Nanobody variants against the glycine cleavage system H protein

Let's begin with a tyrosine. It sits on an exposed strand of our target, the glycine cleavage system H protein, an aromatic ring with acidic side chains all around it.

Here is the target: MHFPEDIKYHPEHTWIKVAGDTGTIGITDYAQEELGEILYVDLPQVGDKVEKDGIFGAIESGKVSSDLYSPVSGEVIAVNEELEESPELVNESPYDKGWLIKVRLSDTSELEDLLERREYLEKINI

And here is our starting nanobody: QVQLVESGGGVVQPGRSLRLSCAASGFTDEPLSMGWYRQAPGKQRELVARINSRRGRKNYADSVKGRFTISRDNSKNTMYLQMNSLKPEDTAVYYCAAGVRGREKRWERHWGQGTQVTVSS

This is the structural model for those sequences.
């Protein structure tokens, strides 16, 4: 499994990569492995609001349905439209092609509550 | 307030068919997606079938692909699951669910109460 150093992690297995006042959000390599083959994702629309630790969507596999928890508060500025036809990108490329949403952060101080790579690995017992 | 009501469950023999209905009401906006889920005793709730509102794209769990068909009647806000060639392993409570844009433009998931499907000799 792969766990980048340049992102921050949420205990519910989402990640965020920040660039300025925006961030890209997806699920971790651990989460996609635990879910198995992903059949679809339910995501918000551009202009929708997300709240730190709040549910912003759902991800569905042949094994289980999971809620998607936001690592930050903000406004959705992009949604990965490729996932409608190619949800397997989340399995194949969880940190690159398999991103879920992009947000404009409303409170960058919320990033301080997120897990660094080492802390996340301890949480999932790796 | 959003309500989802399932109907059409029952007891059937293997190889037979059932059609589930999910009547939806109380939406302020059209649902972004709707789907059927099931939960057998002692198991996690799993996806069965889903339909996207924007393009009508359908997704199925591998275990039901080719046997089940999801459809939607937009004029009645009703979703259907046609279940053909039923097997004992299809025994479960079936739930319909909808993902919607809720209050304050926040995503919400709503669930029905469930309808029992039992497939046995």
């Amino acid at each position: 499994m792969h766990f980048p150093e340049d992102i921050k992690y949420h205990p519910e297995h989402t990640w965020i990569k920040v660039a300025g006042d925006t961030g890209t959000i997806g699920i971790t390599d651990y989460a996609q492995e635990e879910l198995g083959e992903i059949l679809y994702v339910d995501l918000p629309q551009v202009g929708d609001k997300v709240e730190k630790d709040g549910i912003f969507g759902a991800i569905e596999s042949g094994k289980v349905s999971s809620d998607l928890y936001s690592p930050v508060s903000g406004e959705v500025i992009a949604v990965n439209e490729e996932l409608e036809e190619s949800p397997e990108l989340v399995n194949e490329s969880p940190y690159d092609k398999g991103w879920l949403i992009k947000v404009r952060l409303s409170d960058t101080s919320e990033l301080e509550d997120l897990l660094e790579r080492r802390e996340y690995l301890e949480k999932i017992n790796i | 307030q959003v309500q989802l009501v399932e109907s059409g469950g029952g007891v059937v023999q293997p190889g037979r068919s059932l059609r589930l209905s999910c009547a939806a009401s109380g939406f302020t906006d059209e649902p972004l997606s709707m789907g059927w889920y099931r939960q057998a005793p002692g198991k996690q709730r799993e996806l069965v079938a889903r339909i996207n509102s924007r393009r009508g794209r359908k997704n199925y769990a591998d275990s039901v692909k080719g046997r089940f068909t999801i459809s939607r009647d937009n004029s009645k806000n009703t979703m259907y699951l046609q279940m053909n060639s039923l097997k004992p392993e299809d025994t479960a409570v079936y739930y319909c669910a909808a993902g919607v844009r809720g209050r304050e433009k926040r995503w919400e998931r709503h669930w029905g109460q469930g309808t029992q499907v039992t497939v046995s000799s």

Every structure and binding effect I describe is predicted from modelled interfaces, and none is measured. Numbering runs sequentially along each chain, without an antibody scheme.

At the start, the binder's Tyr37, Leu47, Arg50 and Asn59 gather around that tyrosine, the target's Tyr40. CDR2 faces the target's helical Glu81, Glu84 and Glu85, while CDR3 lays Trp107 across the target's strands.

1. With the starting design as baseline, Arg55Ile/Lys105Gly/Glu108Arg lowers predicted affinity. In CDR3, Lys105 originally rests against the target's Asp48 and pairs backbones with its Lys49. The binder's Arg55 only grazes the target, and Glu108 has no steady partner. The variant finds no reliable pose, so I can't divide the blame.

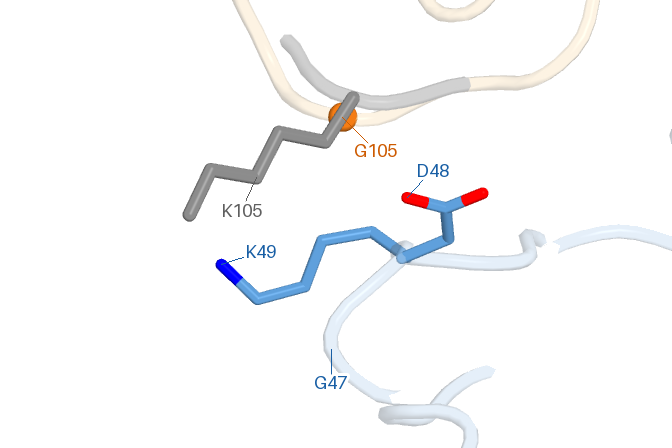
Lys105Gly beside the target's Asp48 and Lys49, with the old side chain in gray, the new residue in orange and target residues in blue. Throughout, dashed lines are the polar contacts of just the one model drawn; the text follows the consensus of the predictions, so the two can differ.

2. Here's my read on Arg54Leu: probably a loss in predicted affinity. Arg54, in CDR2, forms a salt bridge with the target's Glu81. Leucine has no charge to offer, which may be why the model can no longer place the binder with confidence.

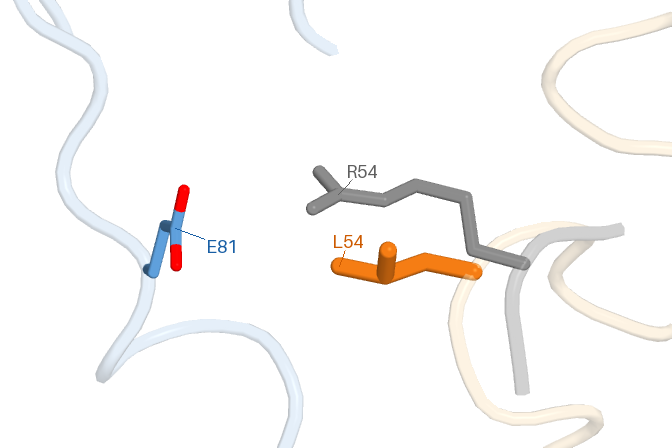
Arg54Leu beside the target's Glu81.

3. Applied to the starting design, Asn52Asp/Lys58Thr/Arg106Thr is computed to be roughly binding-neutral. CDR2 position 52 loses its hydrogen bond to the target's Glu84, CDR3 position 106 loses its salt bridge to the target's Glu51, and position 58 stays unengaged. The binder's Arg55 picks up a bridge to Glu84, perhaps compensating. We keep the start.

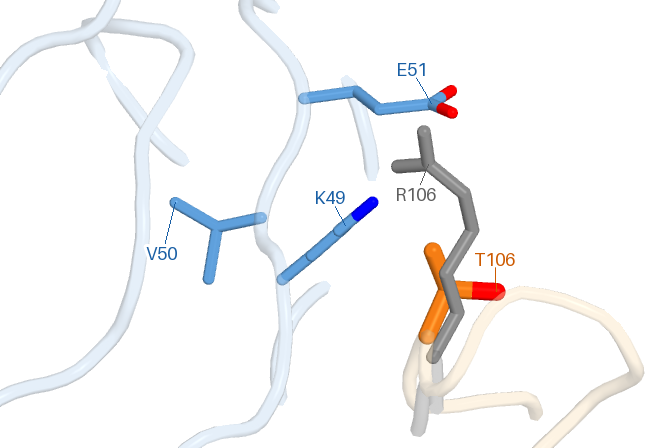
Arg106Thr beside the target's Lys49, Val50 and Glu51.

4. Take Ser33Phe/Arg57Ala/Gly99Ala: probably looser than the start, by prediction. Before the change, CDR1's Ser33 hydrogen-bonds to the target's Asp42, CDR2's Arg57 reaches the backbone of the target's Glu84 and Glu85, and Gly99 makes no lasting contact. A phenyl ring may fit poorly beside Asp42, but without a dependable pose that's a guess.

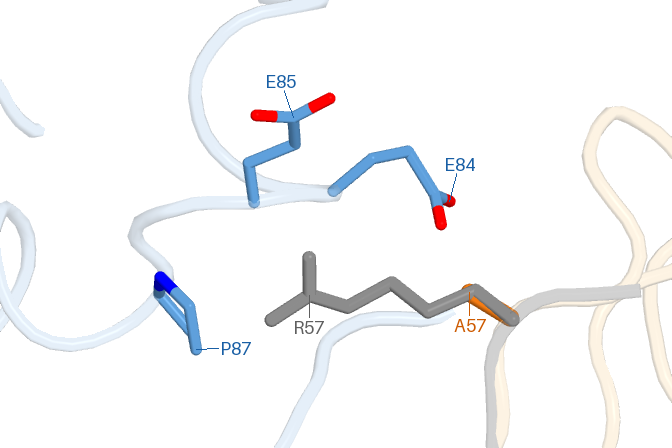
Arg57Ala, laid onto the earlier design's pose, near the target's Glu84, Glu85 and Pro87.

5. Against the same baseline, Arg109Gln sharply lowers predicted affinity. Arg109, in CDR3, pairs with the target's Glu60. Glutamine is polar but neutral, and no convincing pose survives, so I infer that a long, positive side chain matters here.

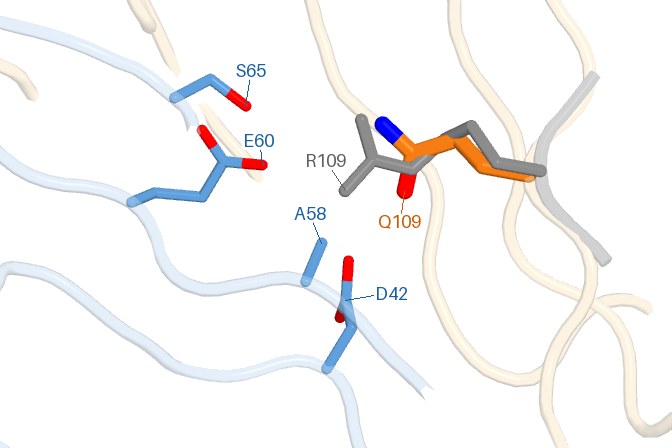
Arg109Gln, laid onto the earlier design's pose, near the target's Asp42, Ala58, Glu60 and Ser65.

6. My read on Arg57Thr: probably a large gain in predicted affinity. The CDR2 arginine stretches across the target's Glu84 and Glu85, whereas threonine hydrogen-bonds and nestles against Glu84 alone. The binder's Arg55 now leans on Glu84 too, so the shorter side chain may let the loop settle onto the helix. This becomes the best design so far.

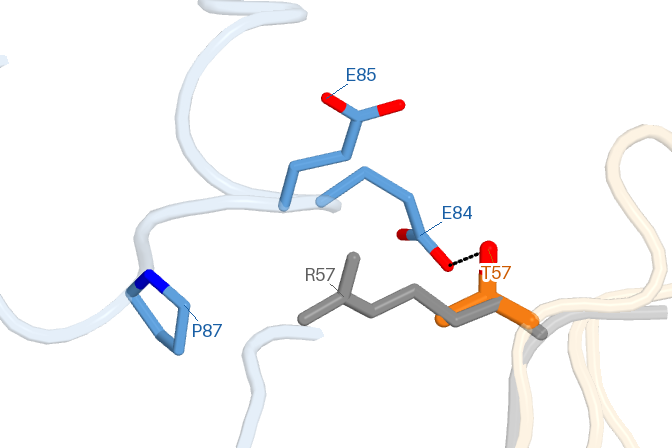
Arg57Thr beside the target's Glu84, Glu85 and Pro87.

7. Applied to the best design so far, Gly102Thr leaves predicted binding about the same. Neither residue at this CDR3 position holds on to the target, which fits the result. We don't carry this variant forward.

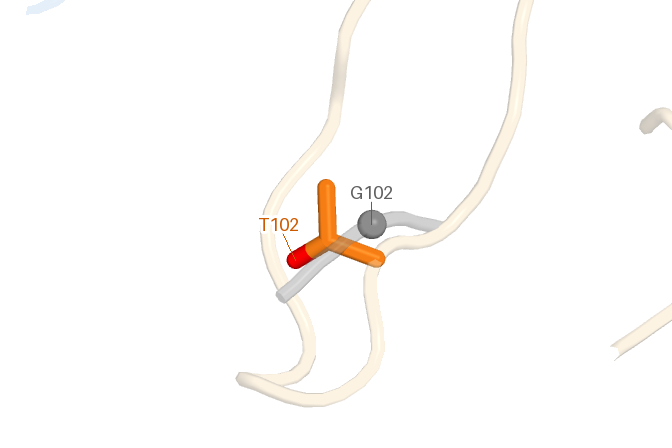
Gly102Thr, with no target residue close enough to draw.

8. Take Asp29Phe/Pro31Ile: probably tighter than the best design so far, the model says. Neither CDR1 position makes steady contact before or after, so the contacts don't explain it. Shedding a negative charge or freeing the backbone from proline might help. We keep both mutations.

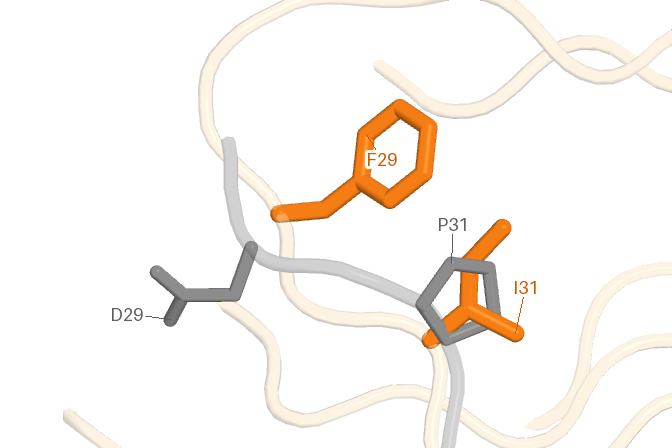
Asp29Phe/Pro31Ile, with no target residue close enough to draw.

9. From that new baseline, Ser33Arg/Arg106Tyr greatly lowers predicted affinity. Arg33 reaches the target's Tyr40, Asp42, Leu43 and Glu84, but the binder's Tyr37 loses its hydrogen bond to Tyr40, and its Arg50 loses the bridge to Asp42. Tyr106 touches the target's Glu51 without pairing charges. The new contacts may come at the expense of better ones.

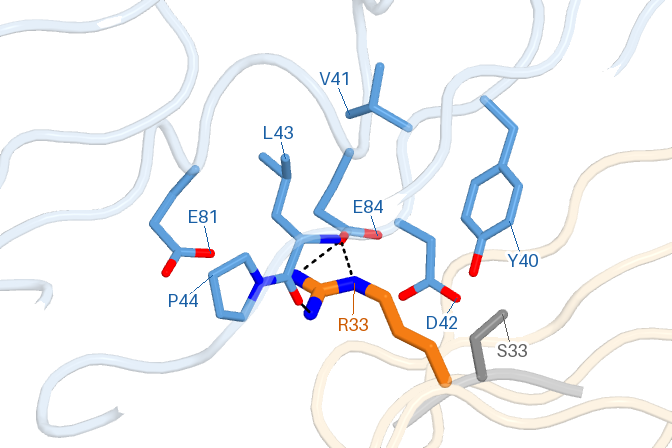
Ser33Arg among the target's Tyr40, Asp42, Leu43 and Glu84.

10. My read on Arg50Ile/Arg101Lys/Arg106Glu: probably a large loss in computed affinity. The original arginines bridge to the target's acids: Arg50 to Asp42 and Glu84, Arg101 to Asp48, and Arg106 to Glu51. All those bridges vanish and the pose shifts, although Ile50 still meets the target's Tyr40. Poorer charge matching is a likely cause.

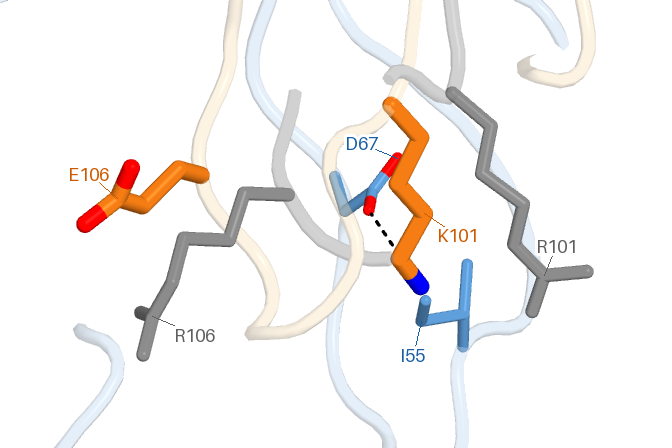
Arg101Lys/Arg106Glu, with the old binder laid onto the new pose, near the target's Ile55 and Asp67.

11. Applied to the best design so far, Leu32His is predicted to strongly disfavor binding. Leu32, in CDR1, lies against the target's Gln45, and with histidine the binder's placement becomes uncertain. I suspect the nonpolar side chain supports that contact, or the loop's own shape.

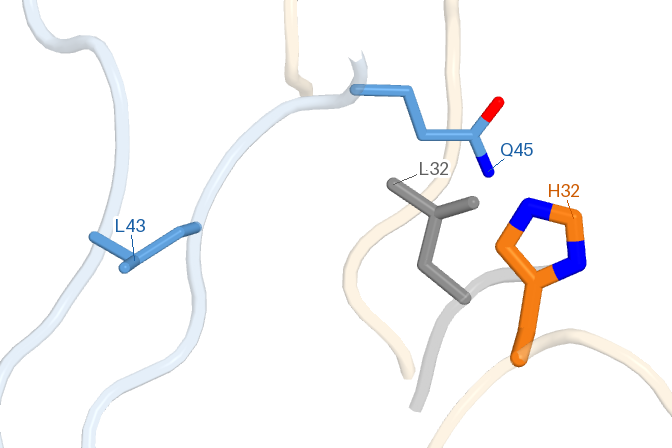
Leu32His beside the target's Leu43 and Gln45.

12. Now Glu30Arg/Arg55Asp/Arg106Ile: probably looser in the model than the best design so far. CDR1 position 30 gives up a hydrogen bond to the target's Gln45. Asp55 loses the arginine's hold on the target's Glu81 and Glu84, plausibly through repulsion. Ile106 keeps its packing but cannot bridge to the target's Glu51.

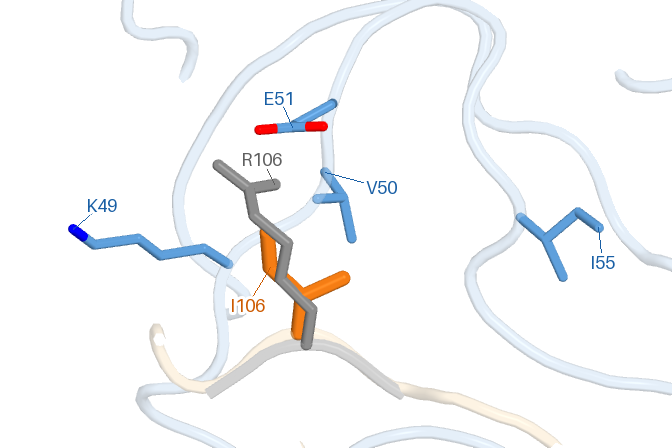
Arg106Ile beside the target's Lys49, Val50, Glu51 and Ile55.

13. With the best design so far as baseline, Lys105Gly lowers predicted affinity. The backbone hydrogen bond to the target's Lys49 survives, but the packing against its Asp48 goes. So the side chain seems to count, through that contact or because glycine makes CDR3 too flexible.

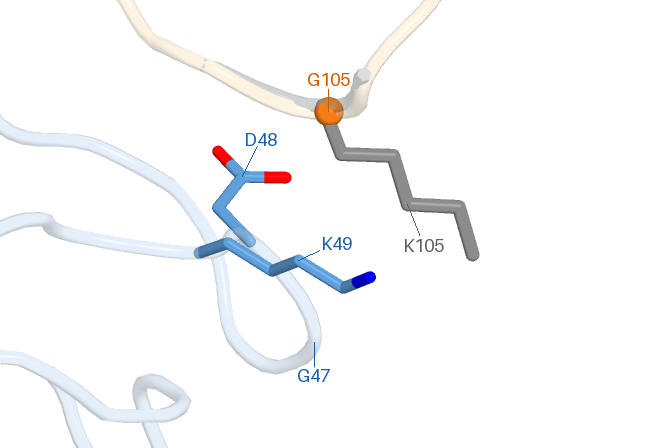
Lys105Gly beside the target's Gly47, Asp48 and Lys49.

14. Here's my read on Arg55Lys/Lys58Ile/Gly102Thr: probably a gain in predicted affinity. Lys55 retains just the salt bridge to the target's Glu81, while Ile58 and Thr102 have no steady partners. Elsewhere, the binder's Arg109 gains a bridge to the target's Asp67, which may contribute. No single mutation can claim the credit, and all three go forward.

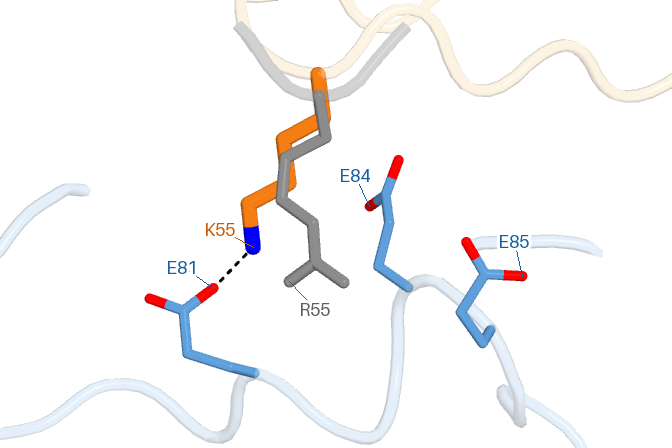
Arg55Lys beside the target's Glu81, Glu84 and Glu85.

15. Applied to this new best design, Lys55Asp/Lys105Gly/Arg106Gln strongly disfavors binding in the model. It strips away positive side chains facing the target's Glu81, Asp48 and Glu51, and adds an acid. No trustworthy pose emerges, so charge mismatch remains an inference.

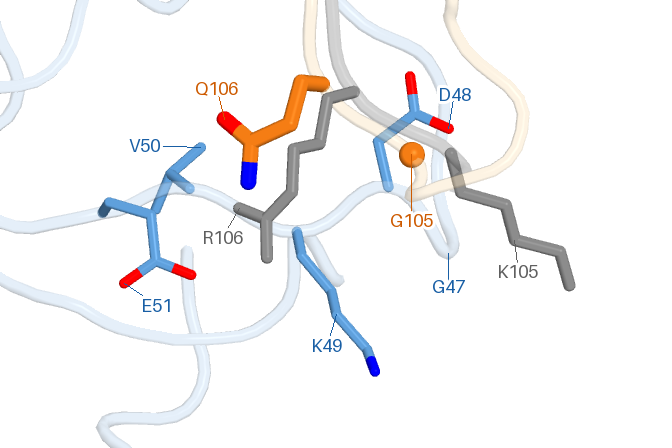
Lys105Gly/Arg106Gln beside the target's Asp48, Lys49 and Glu51.

16. Take Leu32His/Asn52Val: probably far looser than the best design so far, by prediction. His32 only brushes the target's Gln45, and Val52 cannot supply asparagine's hydrogen bond to the target's Glu84. The binder's Arg50 also loses its bridge to Glu84. Given variant 11, histidine could account for much of this.

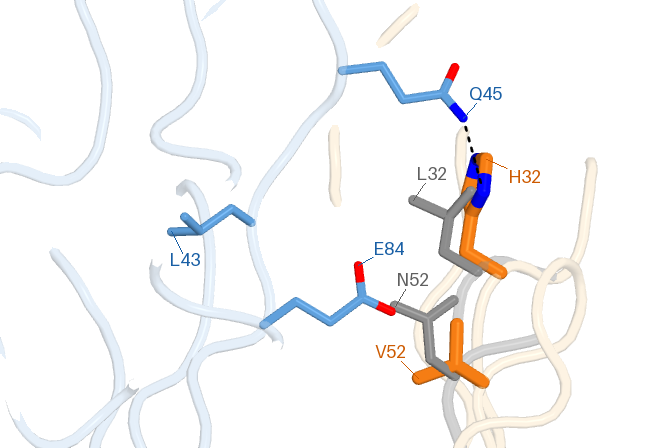
Leu32His/Asn52Val beside the target's Leu43, Gln45 and Glu84.

17. Against the best design so far, Arg101His/Lys105Tyr/Arg106Ile steeply lowers predicted affinity. His101 hydrogen-bonds to the target's Asp48 where arginine makes a salt bridge. Tyr105 keeps only the backbone pairing, and Ile106 scarcely reaches the target's Lys49 and Glu51. Hydrogen bonds apparently don't make up for CDR3's lost charge and packing.

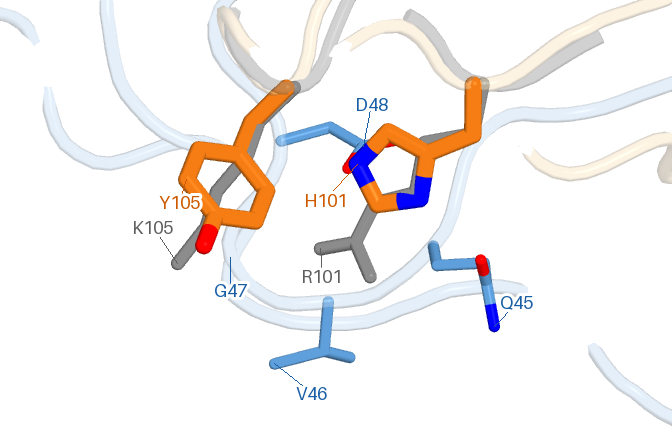
Arg101His/Lys105Tyr beside the target's Gln45, Val46, Gly47 and Asp48.

18. My read on Thr57Ala/Asn59Thr/Arg101Lys: probably a large loss in predicted affinity. Ala57 can't hydrogen-bond to the target's Glu84, and Thr59 hardly meets its Tyr40. Lys101 preserves the arginine's contacts, which points toward CDR2, but the binder's Lys105 also slips off the target's Asp48, so the cause stays open.

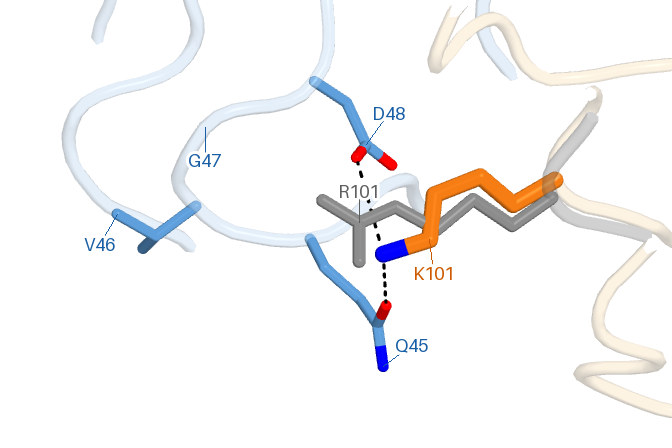
Arg101Lys beside the target's Gln45, Val46, Gly47 and Asp48.

The best design overall is variant 14, carrying Asp29Phe/Pro31Ile/Arg55Lys/Arg57Thr/Lys58Ile/Gly102Thr. Its interface is confidently modelled, and it is predicted to bind far better than the start.

Here is its sequence: QVQLVESGGGVVQPGRSLRLSCAASGFTFEILSMGWYRQAPGKQRELVARINSRKGTINYADSVKGRFTISRDNSKNTMYLQMNSLKPEDTAVYYCAAGVRTREKRWERHWGQGTQVTVSS

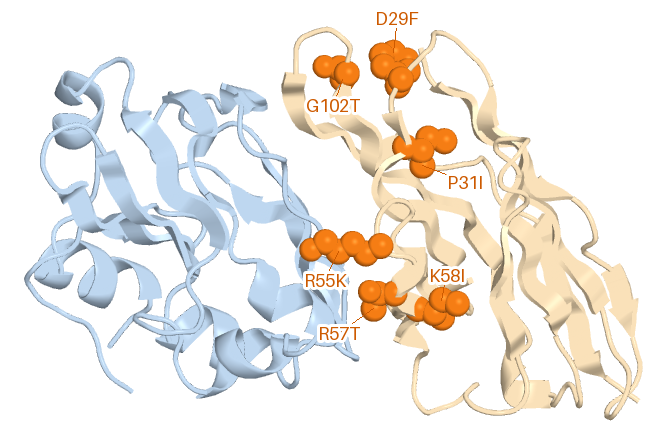
The whole final complex, with the target in pale blue, the binder in pale orange and side chains that differ from the start as orange spheres.

So what does this target want? The predictions favor a packed center ringed by positive charge. The binder's Tyr37, Leu47 and Asn59 meet the target's Tyr40, and Trp107 covers the neighboring strands, though of these only Asn59 is ever varied. Around them, the binder's Arg50 pairs with the target's Asp42 and Glu84, Lys55 with its Glu81, Arg101 with its Asp48, Arg106 with its Glu51, and Arg109 with its Asp67.

Single mutations give the firmest advice: the predictions favor leucine at binder position 32, arginine at 54 and 109, lysine at 105, and compact threonine over arginine at 57. Combined mutations suggest, less firmly, keeping small hydrogen-bonding residues at 33 and 52. They also argue against bulk at 33, acids at 55 or 106, and removing several of CDR3's positive charges at once.